Nanobody mutations against the addiction module toxin RelE

The surface covered by the binder lay near the N-terminus of RelE, an addiction module toxin from Bacteroidota. It took in the edge of the first strand, the end of a nearby helix and the loop leaving that helix. The binder was a nanobody (VHH). All the structures described here, and every gain, loss or tie, were estimated by computation rather than measured.

Target sequence: MKYTIKPLSQFMKAAKRLKKRYASFVEDYERLLDSLEANPALGTSLGNNMRKIRMGVVSKGKGKRGGLRVVTYTIIVAIEETHIYLVYIYDKSDQNNVTEAELKEILKRNNLL

Starting nanobody: EVQLVESGGGLVQPGGSLRLSCAASGFTFSDYPMGWFRQAPGQEREFVAWISSRSGYTYYSDSAKGRFTISRDNAKNTVYLQMNSLKPEDTGVYFCAKANRDRGGITFYFSWGQGTQVTVSS

Predicted starting complex, target first:
Amino acid sequence: MKYTIKPLSQFMKAAKRLKKRYASFVEDYERLLDSLEANPALGTSLGNNMRKIRMGVVSKGKGKRGGLRVVTYTIIVAIEETHIYLVYIYDKSDQNNVTEAELKEILKRNNLL
Amino acid sequence: EVQLVESGGGLVQPGGSLRLSCAASGFTFSDYPMGWFRQAPGQEREFVAWISSRSGYTYYSDSAKGRFTISRDNAKNTVYLQMNSLKPEDTGVYFCAKANRDRGGITFYFSWGQGTQVTVSS
């Protein structure tokens, strides 16, 4: 099985803002990619082939609540080929959750629904 | 040619311990992340533990956290899995894995060993 991680446009836009906010973000993102490589099924299922992953932020400091959340969408696109789309990323300090409707809209904008 | 040879499996009682080894050859060992997966009969192969080459960070499945420890010895081209407090649900074939990455993107696939059987039974 070959896996390809593909960041979507809305994920990239949100990640750019978080990179400006957190000095450690690039290293934290590399650790997220390592975690997905280790376990392509990482995270808690949200249904509809979507999962939610906790992503730690070193520069957010000790005792900070939550950290970041990453939403993935995983589909088999061919025999022996699976895409893991990075759909959205958010800071728990900015919002507690993301709705199914918001996630589906992102997927539709990227021609995945 | 990439070769991964697992050893150290066996029959053990619940609560027991085993140490798995994976001898690696055919690549620059220290440049690649390595890990362990397991497969029970009729189940999909599942993640157990992972050790990065770049950062040295380790990653564990929820079922392995606190009981299993992954380590590597770059001088011996060997990755280890110390398994403590073993339970019947840990039974399965344990596979050593090497990650491979494509330069054009975040595309990856695994090279696998042949596996070693772990059986946890009274």
């Amino acid at each position: 099985m070959k896996y390809t991680i593909k960041p979507l446009s809305q994920f990239m836009k949100a990640a750019k803002r978080l990179k400006k906010r957190y000095a450690s973000f690039v290293e934290d993102y590399e650790r997220l990619l390592d975690s997905l490589e280790a376990n392509p099924a990482l995270g808690t299922s949200l249904g509809n082939n979507m999962r939610k992953i906790r992503m730690g932020v070193v520069s957010k400091g000790k005792g900070k609540r939550g950290g970041l959340r990453v939403v993935t969408y995983t589909i088999i696109v061919a025999i022996e080929e699976t895409h893991i789309y990075l759909v959205y990323i958010y800071d728990k300090s900015d919002q507690n959750n993301v709705t199914e409707a918001e996630l589906k809209e992102i997927l539709k904008r990227n021609n995945l629904l | 040619e990439v070769q991964l040879v697992e050893s150290g499996g066996g029959l053990v009682q619940p609560g027991g311990s085993l140490r798995l080894s994976c001898a690696a050859s055919g690549f620059t060992f220290s440049d690649y992340p390595m890990g362990w997966f397991r497969q029970a009969p009729g189940q999909e192969r599942e993640f157990v533990a992972w050790i990065s080459s770049r950062s040295g960070y380790t990653y564990y499945s929820d079922s392995a956290k606190g009981r299993f420890t992954i380590s590597r010895d770059n001088a011996k081209n060997t990755v280890y899995l110390q398994m403590n407090s073993l339970k019947p649900e840990d039974t399965g074939v344990y596979f050593c894995a090497k990650a491979n990455r494509d330069r054009g993107g975040i595309t990856f696939y695994f090279s696998w060993g042949q596996g070693t059987q772990v059986t946890v039974s009274s």

Residues were numbered sequentially along each chain, without an antibody scheme. At the start, the binder's CDR3 ran alongside the target strand, with Ile106 and Phe108 making backbone hydrogen bonds to target Ile5 and Tyr3, respectively. CDR2 covered the helix, binder Arg101 formed a salt bridge with target Glu37, and framework Phe47 rested on target Ala38 and Asn39. Each design was made from the running best and compared with it, and a mutation was carried forward only if it came out ahead.

The first design carried Tyr109Val, at a CDR3 position where the tyrosine had lain against target Lys2. It came out behind the starting nanobody in the prediction. The variant could not be placed on the target with confidence, so there were no new contacts to read. A short, branched valine may have been a poor substitute for a flat ring alongside the long lysine side chain.

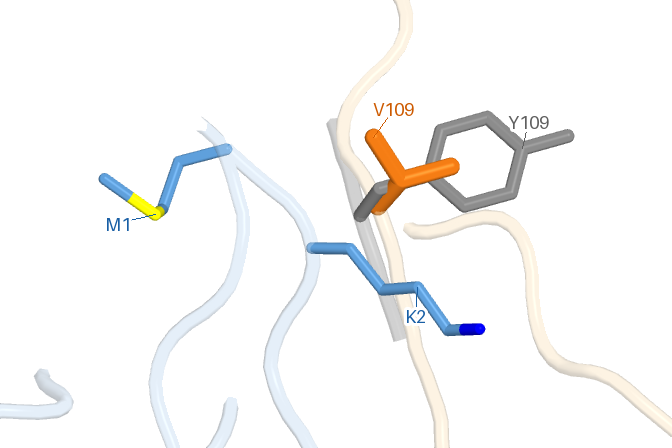
Tyr109Val is shown with the old side chain in gray, the new one in orange, and target Met1 and Lys2 in blue. Here and below, any dashes link polar atoms that lie close in one sampled model; the description keeps to bonds found in a majority of the models.

Ile106Leu altered a CDR3 residue that had met the target through a backbone hydrogen bond to Ile5. The prediction put this design ahead, and it became the running best. Leucine kept the bond and added side-chain packing against target Ile5 and Leu33. Moving the branch one carbon farther from the backbone probably helped it reach this hydrophobic patch between strand and helix.

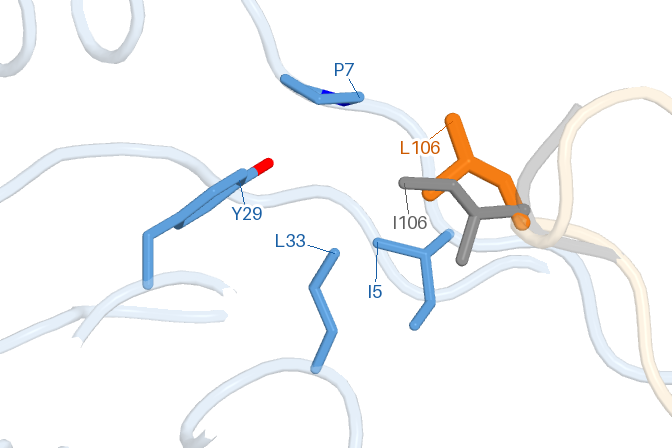
Ile106Leu is shown with target Ile5, Pro7, Tyr29 and Leu33.

In CDR2, Tyr57Leu replaced a ring that had rested on target Arg31. The design came out about level with the running best, and tyrosine stayed. Leucine leaned on the same arginine, which suggested that an aliphatic side chain could supply this contact about as well as an aromatic one.

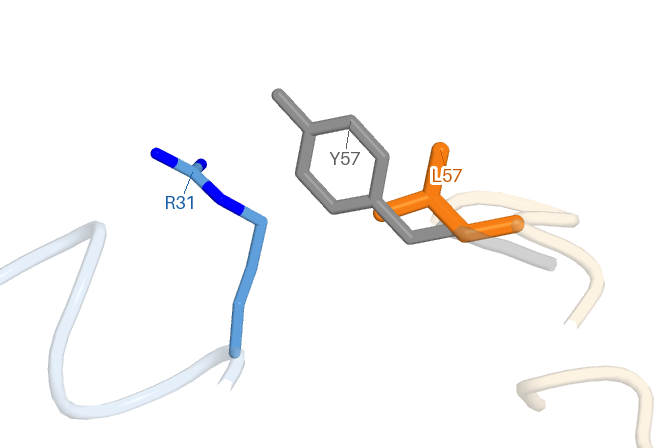
Tyr57Leu is shown beside target Arg31.

Ser52Asn lengthened a CDR2 side chain that had only grazed target Asp34. The predicted result was essentially a tie, so the mutation was left out. Asparagine made a hydrogen bond to Asp34, but binder Tyr59 lost its packing against that same residue. The gain and the loss may have cancelled.

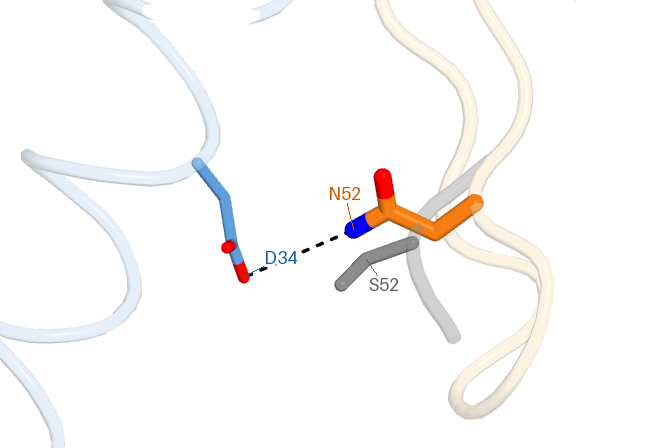
Ser52Asn is shown beside target Asp34.

Phe108Ala changed the CDR3 residue that paired its backbone with target Tyr3 and set its ring among target Tyr3, Ile5, Glu37 and Pro40. This design fell far behind in the prediction, and no reliable arrangement of the complex emerged. Alanine's methyl group presumably left empty the space where the ring had bridged the target's strand, helix and loop.

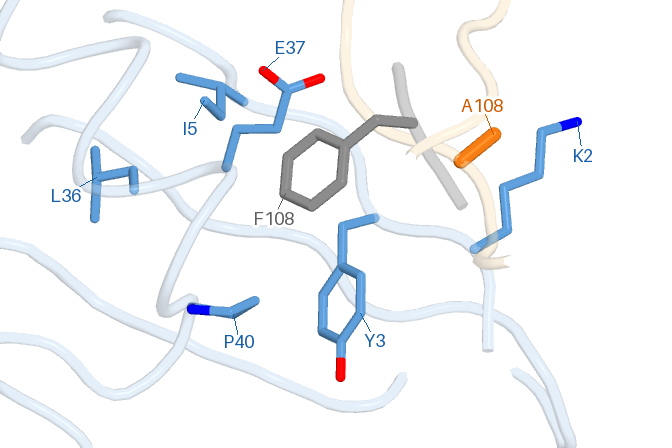
Phe108Ala is laid onto the earlier design's pose, with target Lys2, Tyr3, Ile5, Leu36, Glu37 and Pro40.

Phe110Tyr added a hydroxyl to a CDR3 ring that had been in only faint contact with target Glu37 and Ala38. It came out far ahead in the prediction and joined Ile106Leu in the running best. The tyrosine hydrogen-bonded to the backbone of target Glu37 and packed against target Tyr3 and Pro40. Backbone carbonyls at the end of a helix often lack partners within it, so the hydroxyl likely found a free acceptor that also held the ring in place.

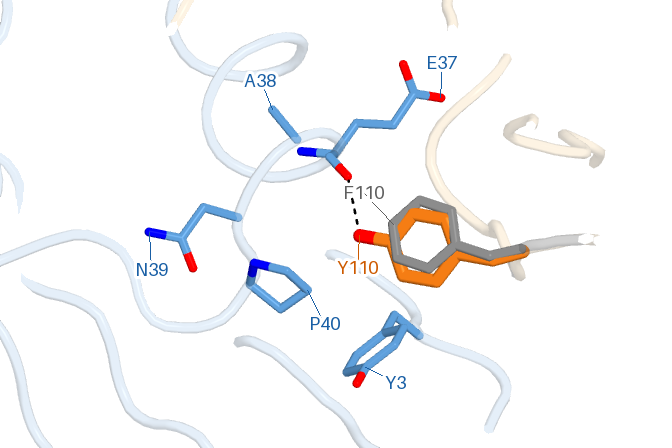
Phe110Tyr is shown with target Tyr3, Glu37, Ala38, Asn39 and Pro40.

On that background, Phe108Gly removed the binder side chain that still sat among target Tyr3, Ile5, Glu37 and Pro40. The design came out far behind, and its modelled position on the target was uncertain. Glycine could in principle have kept the backbone bond to Tyr3, but it offered no side-chain packing and probably made CDR3 more flexible as well.

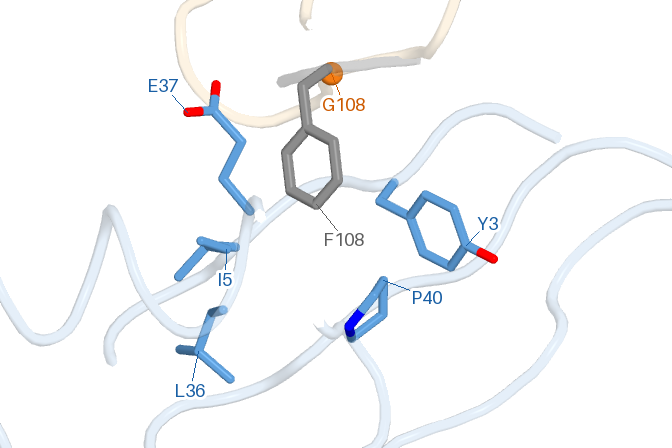
Phe108Gly is laid onto the earlier design's pose, with target Tyr3, Ile5, Leu36, Glu37 and Pro40.

Tyr59Asn put a small amide in place of a CDR2 ring that had packed against target Asp34. In the prediction it landed far behind the running best. Asparagine merely brushed target Ser35 and Ala38, and seemed too short to cover the helix surface as tyrosine had.

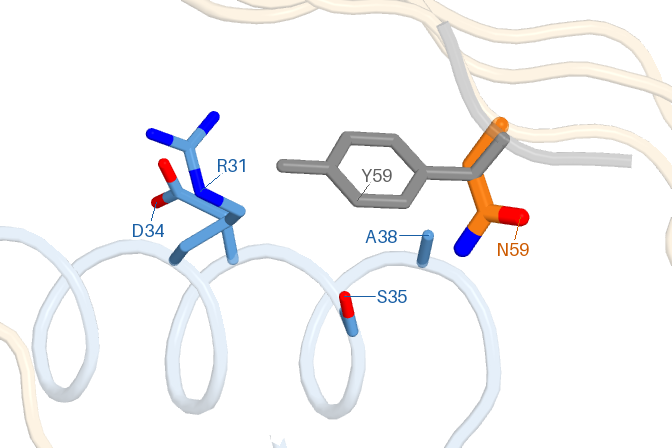
Tyr59Asn is shown with target Arg31, Asp34, Ser35 and Ala38.

Thr107Gly took the side chain off a CDR3 residue that had leaned on target Lys2 and hydrogen-bonded to target Thr4. The design came out roughly even, and threonine was retained. Glycine only skimmed target Lys2, Tyr3 and Thr4, but other contacts appeared. Binder Tyr57 hydrogen-bonded to target Arg31, while target Lys2 gained a salt bridge from binder Asp102 and packing from binder Tyr109. These may have made up for the missing threonine.

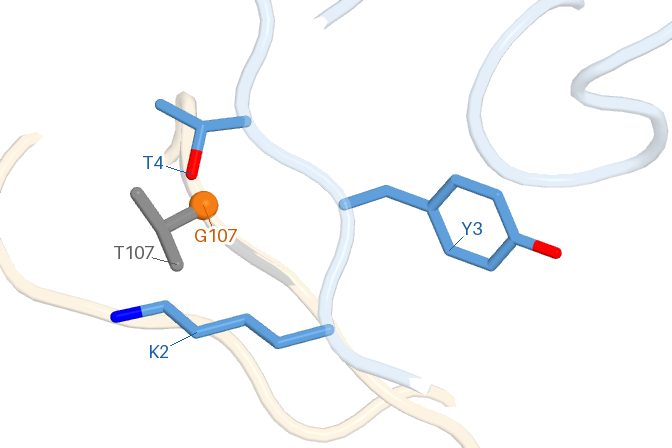
Thr107Gly is shown with target Lys2, Tyr3 and Thr4.

With Tyr59Ala, the CDR2 ring lying on target Asp34 became a methyl group. The prediction placed the design far behind. Alanine held no consistent contact with the target, and new packing of binder Phe108 against target Leu36 did not compensate. Since a small polar residue and a small nonpolar one had fared alike, loss of the ring's broad surface was the likelier cause.

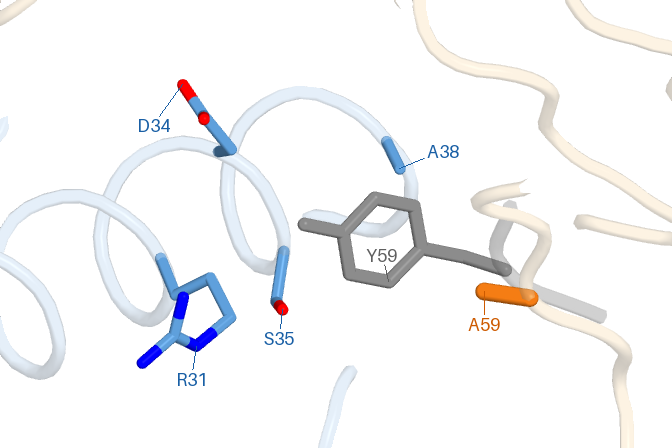
Tyr59Ala is shown with target Arg31, Asp34, Ser35 and Ala38.

Tyr57Phe removed just the hydroxyl from the CDR2 residue resting on target Arg31. It came out neither ahead nor behind to any clear degree, and was not carried forward. Phenylalanine packed against the arginine as tyrosine and leucine had, so some nonpolar bulk appeared to be enough here.

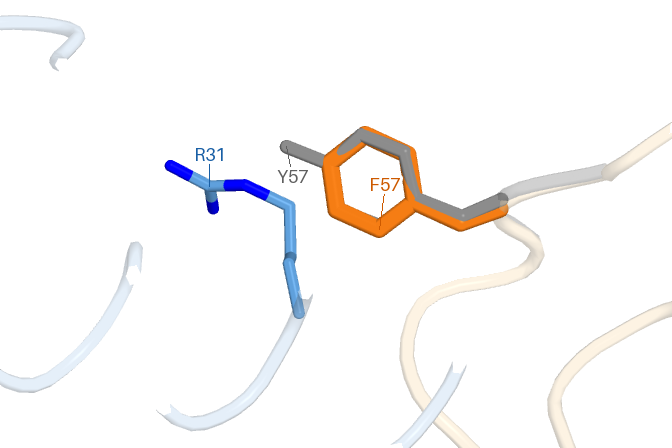
Tyr57Phe is shown beside target Arg31.

In CDR1, Pro33Lys introduced a long, positively charged side chain where proline had made glancing contact with target Glu37. This design came out far behind in the prediction. It gave no trustworthy model of the complex, so contacts could not explain the result. Although lysine's charge complemented the nearby acidic target residues, it may have crowded the interface, or the loop may have depended on proline's rigidity.

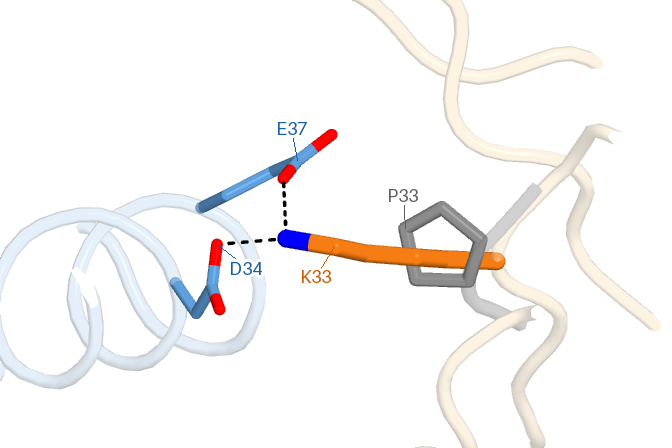
Pro33Lys is shown with target Asp34 and Glu37.

Phe108Tyr added a hydroxyl to the CDR3 ring seated among target Tyr3, Ile5, Glu37 and Pro40. The design came out behind the running best. Tyrosine preserved that packing and the backbone bond to Tyr3, and even added a hydrogen bond to the backbone of target Leu36, so the contacts alone did not account for the loss. Burying a polar group in a snug, largely nonpolar site may have cost more than the new bond returned.

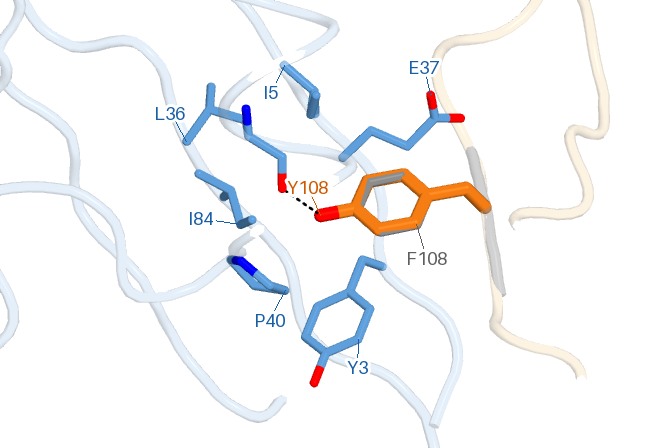
Phe108Tyr is shown with target Tyr3, Ile5, Leu36, Glu37, Pro40 and Ile84.

Trp50Lys exchanged the CDR2 indole lying over target Glu37 and Ala38 for a flexible, charged chain. The prediction left it far behind, with no dependable placement on the target. Any attraction between lysine and Glu37 apparently could not replace the broad, rigid face of tryptophan.

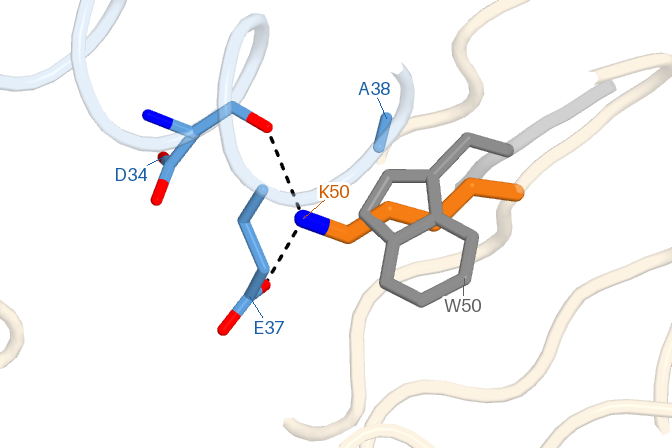
Trp50Lys is shown with target Asp34, Glu37 and Ala38.

Trp50Tyr put a smaller aromatic residue at the same binder position over target Glu37 and Ala38. It too came out far behind. Tyrosine packed against both residues and hydrogen-bonded to Glu37, and binder Tyr59 gained contact with target Ala38. However, binder Tyr110 lost its packing against target Tyr3 and Pro40. Taken with the lysine result, this suggested that tryptophan's size and shape helped organize the surrounding interface.

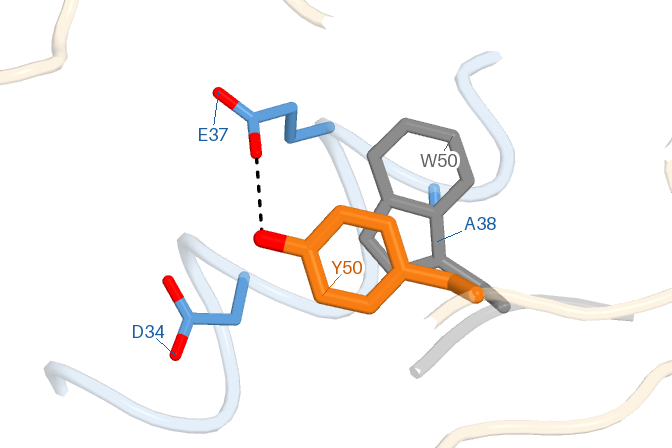
Trp50Tyr is shown with target Asp34, Glu37 and Ala38.

Ala99Leu enlarged a residue near the start of CDR3 that had packed against target Glu37. The design came out ahead in the prediction, and Leu99 joined Leu106 and Tyr110 in the running best. Leucine still touched Glu37, and the changes in contacts lay elsewhere. Binder Tyr59 gained a hydrogen bond to target Asp34, and target Lys2 gained a salt bridge from binder Asp102 and packing from binder Tyr109. Meanwhile, binder Arg101 stopped packing against target Glu37, as did binder Leu106 against target Ile5 and Leu33. The added bulk may have settled CDR3 into a better overall fit, though no single contact explained the gain.

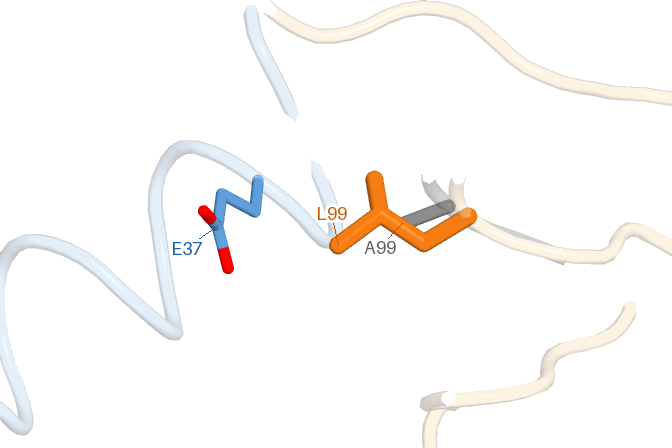
Ala99Leu is shown beside target Glu37.

Phe108Ile substituted a branched aliphatic side chain for the CDR3 ring contacting target Tyr3, Ile5, Glu37 and Pro40. Against the new running best, it came out behind. Isoleucine kept the backbone bond and the packing against Tyr3 and Glu37 but no longer reached Ile5 or Pro40, while binder Tyr110 picked up contact with target Tyr3. Hydrophobic character alone seemed insufficient without the ring's reach.

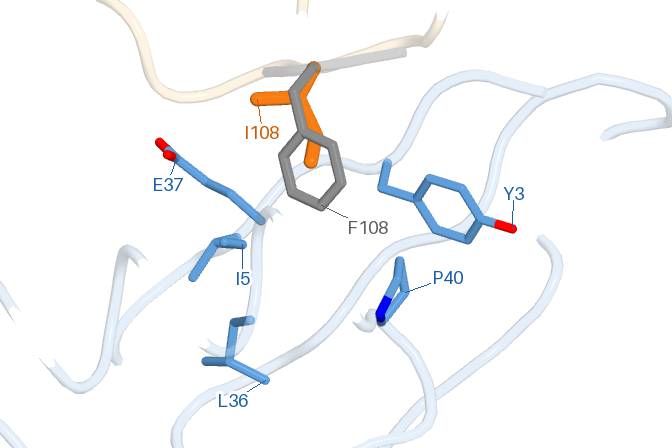
Phe108Ile is shown with target Tyr3, Ile5, Leu36, Glu37 and Pro40.

Tyr59Asp replaced the CDR2 tyrosine that by now hydrogen-bonded to target Asp34 and packed against both Asp34 and Ser35. The design came out far behind in the prediction. Aspartate found no lasting contact with the target. As with asparagine and alanine, the missing ring was the probable cause, perhaps compounded here by repulsion from Asp34.

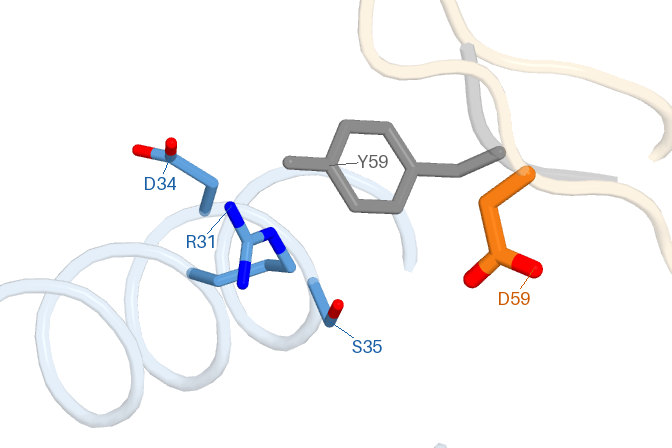
Tyr59Asp is shown with target Arg31, Asp34 and Ser35.

Tyr109Phe took the hydroxyl off the CDR3 ring lying against target Lys2. The prediction had it about level with the running best, so tyrosine remained. Phenylalanine kept the lysine contact. Set beside the earlier loss with valine, this implied that the ring mattered more than its hydroxyl.

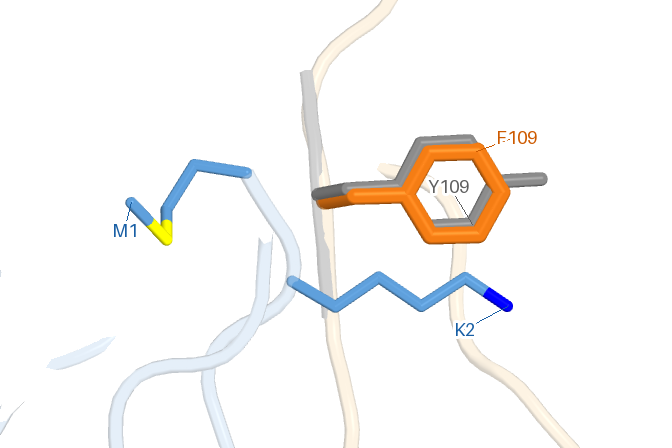
Tyr109Phe is shown with target Met1 and Lys2.

The best design overall was Ala99Leu/Ile106Leu/Phe110Tyr. It came out far ahead of the starting nanobody in the prediction, and its interface was modelled with confidence.

Final nanobody: EVQLVESGGGLVQPGGSLRLSCAASGFTFSDYPMGWFRQAPGQEREFVAWISSRSGYTYYSDSAKGRFTISRDNAKNTVYLQMNSLKPEDTGVYFCAKLNRDRGGLTFYYSWGQGTQVTVSS

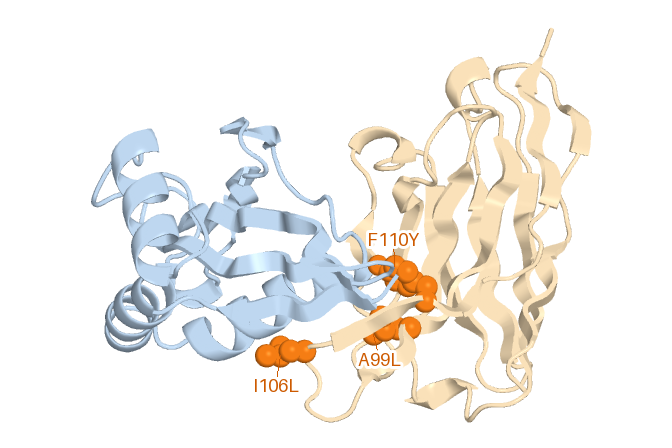
The whole final complex is shown with the target in pale blue, the binder in pale orange, and the side chains that differ from the start as orange spheres.

Against this face of RelE, the predictions favored a binder whose CDR3 paired its backbone with target Tyr3 and Ile5 while aromatic side chains covered the end of the helix. Binder position 108 did best with phenylalanine, ahead of tyrosine or isoleucine and far ahead of alanine or glycine. Position 110 favored a tyrosine able to reach the backbone of target Glu37, and CDR2 relied on Trp50 and Tyr59. Leucine was preferred to the starting residues at binder positions 99 and 106, and either aromatic ring tried at 109 served against target Lys2. Binder Phe47 and the salt bridges from binder Arg101 and Asp102 were part of the final interface, but those residues were never mutated, so their importance remained untested.

The predictions tolerated leucine or phenylalanine at binder position 57, asparagine at 52 and glycine at 107. They disfavored shrinking the aromatic side chains at 50, 59, 108 and 109, and placing lysine at 33 or 50 despite the acidic target residues nearby. An added hydrogen bond was no guarantee of better predicted binding. The mutations that came out ahead were modest changes that refined the packing and left the central aromatic rings in place.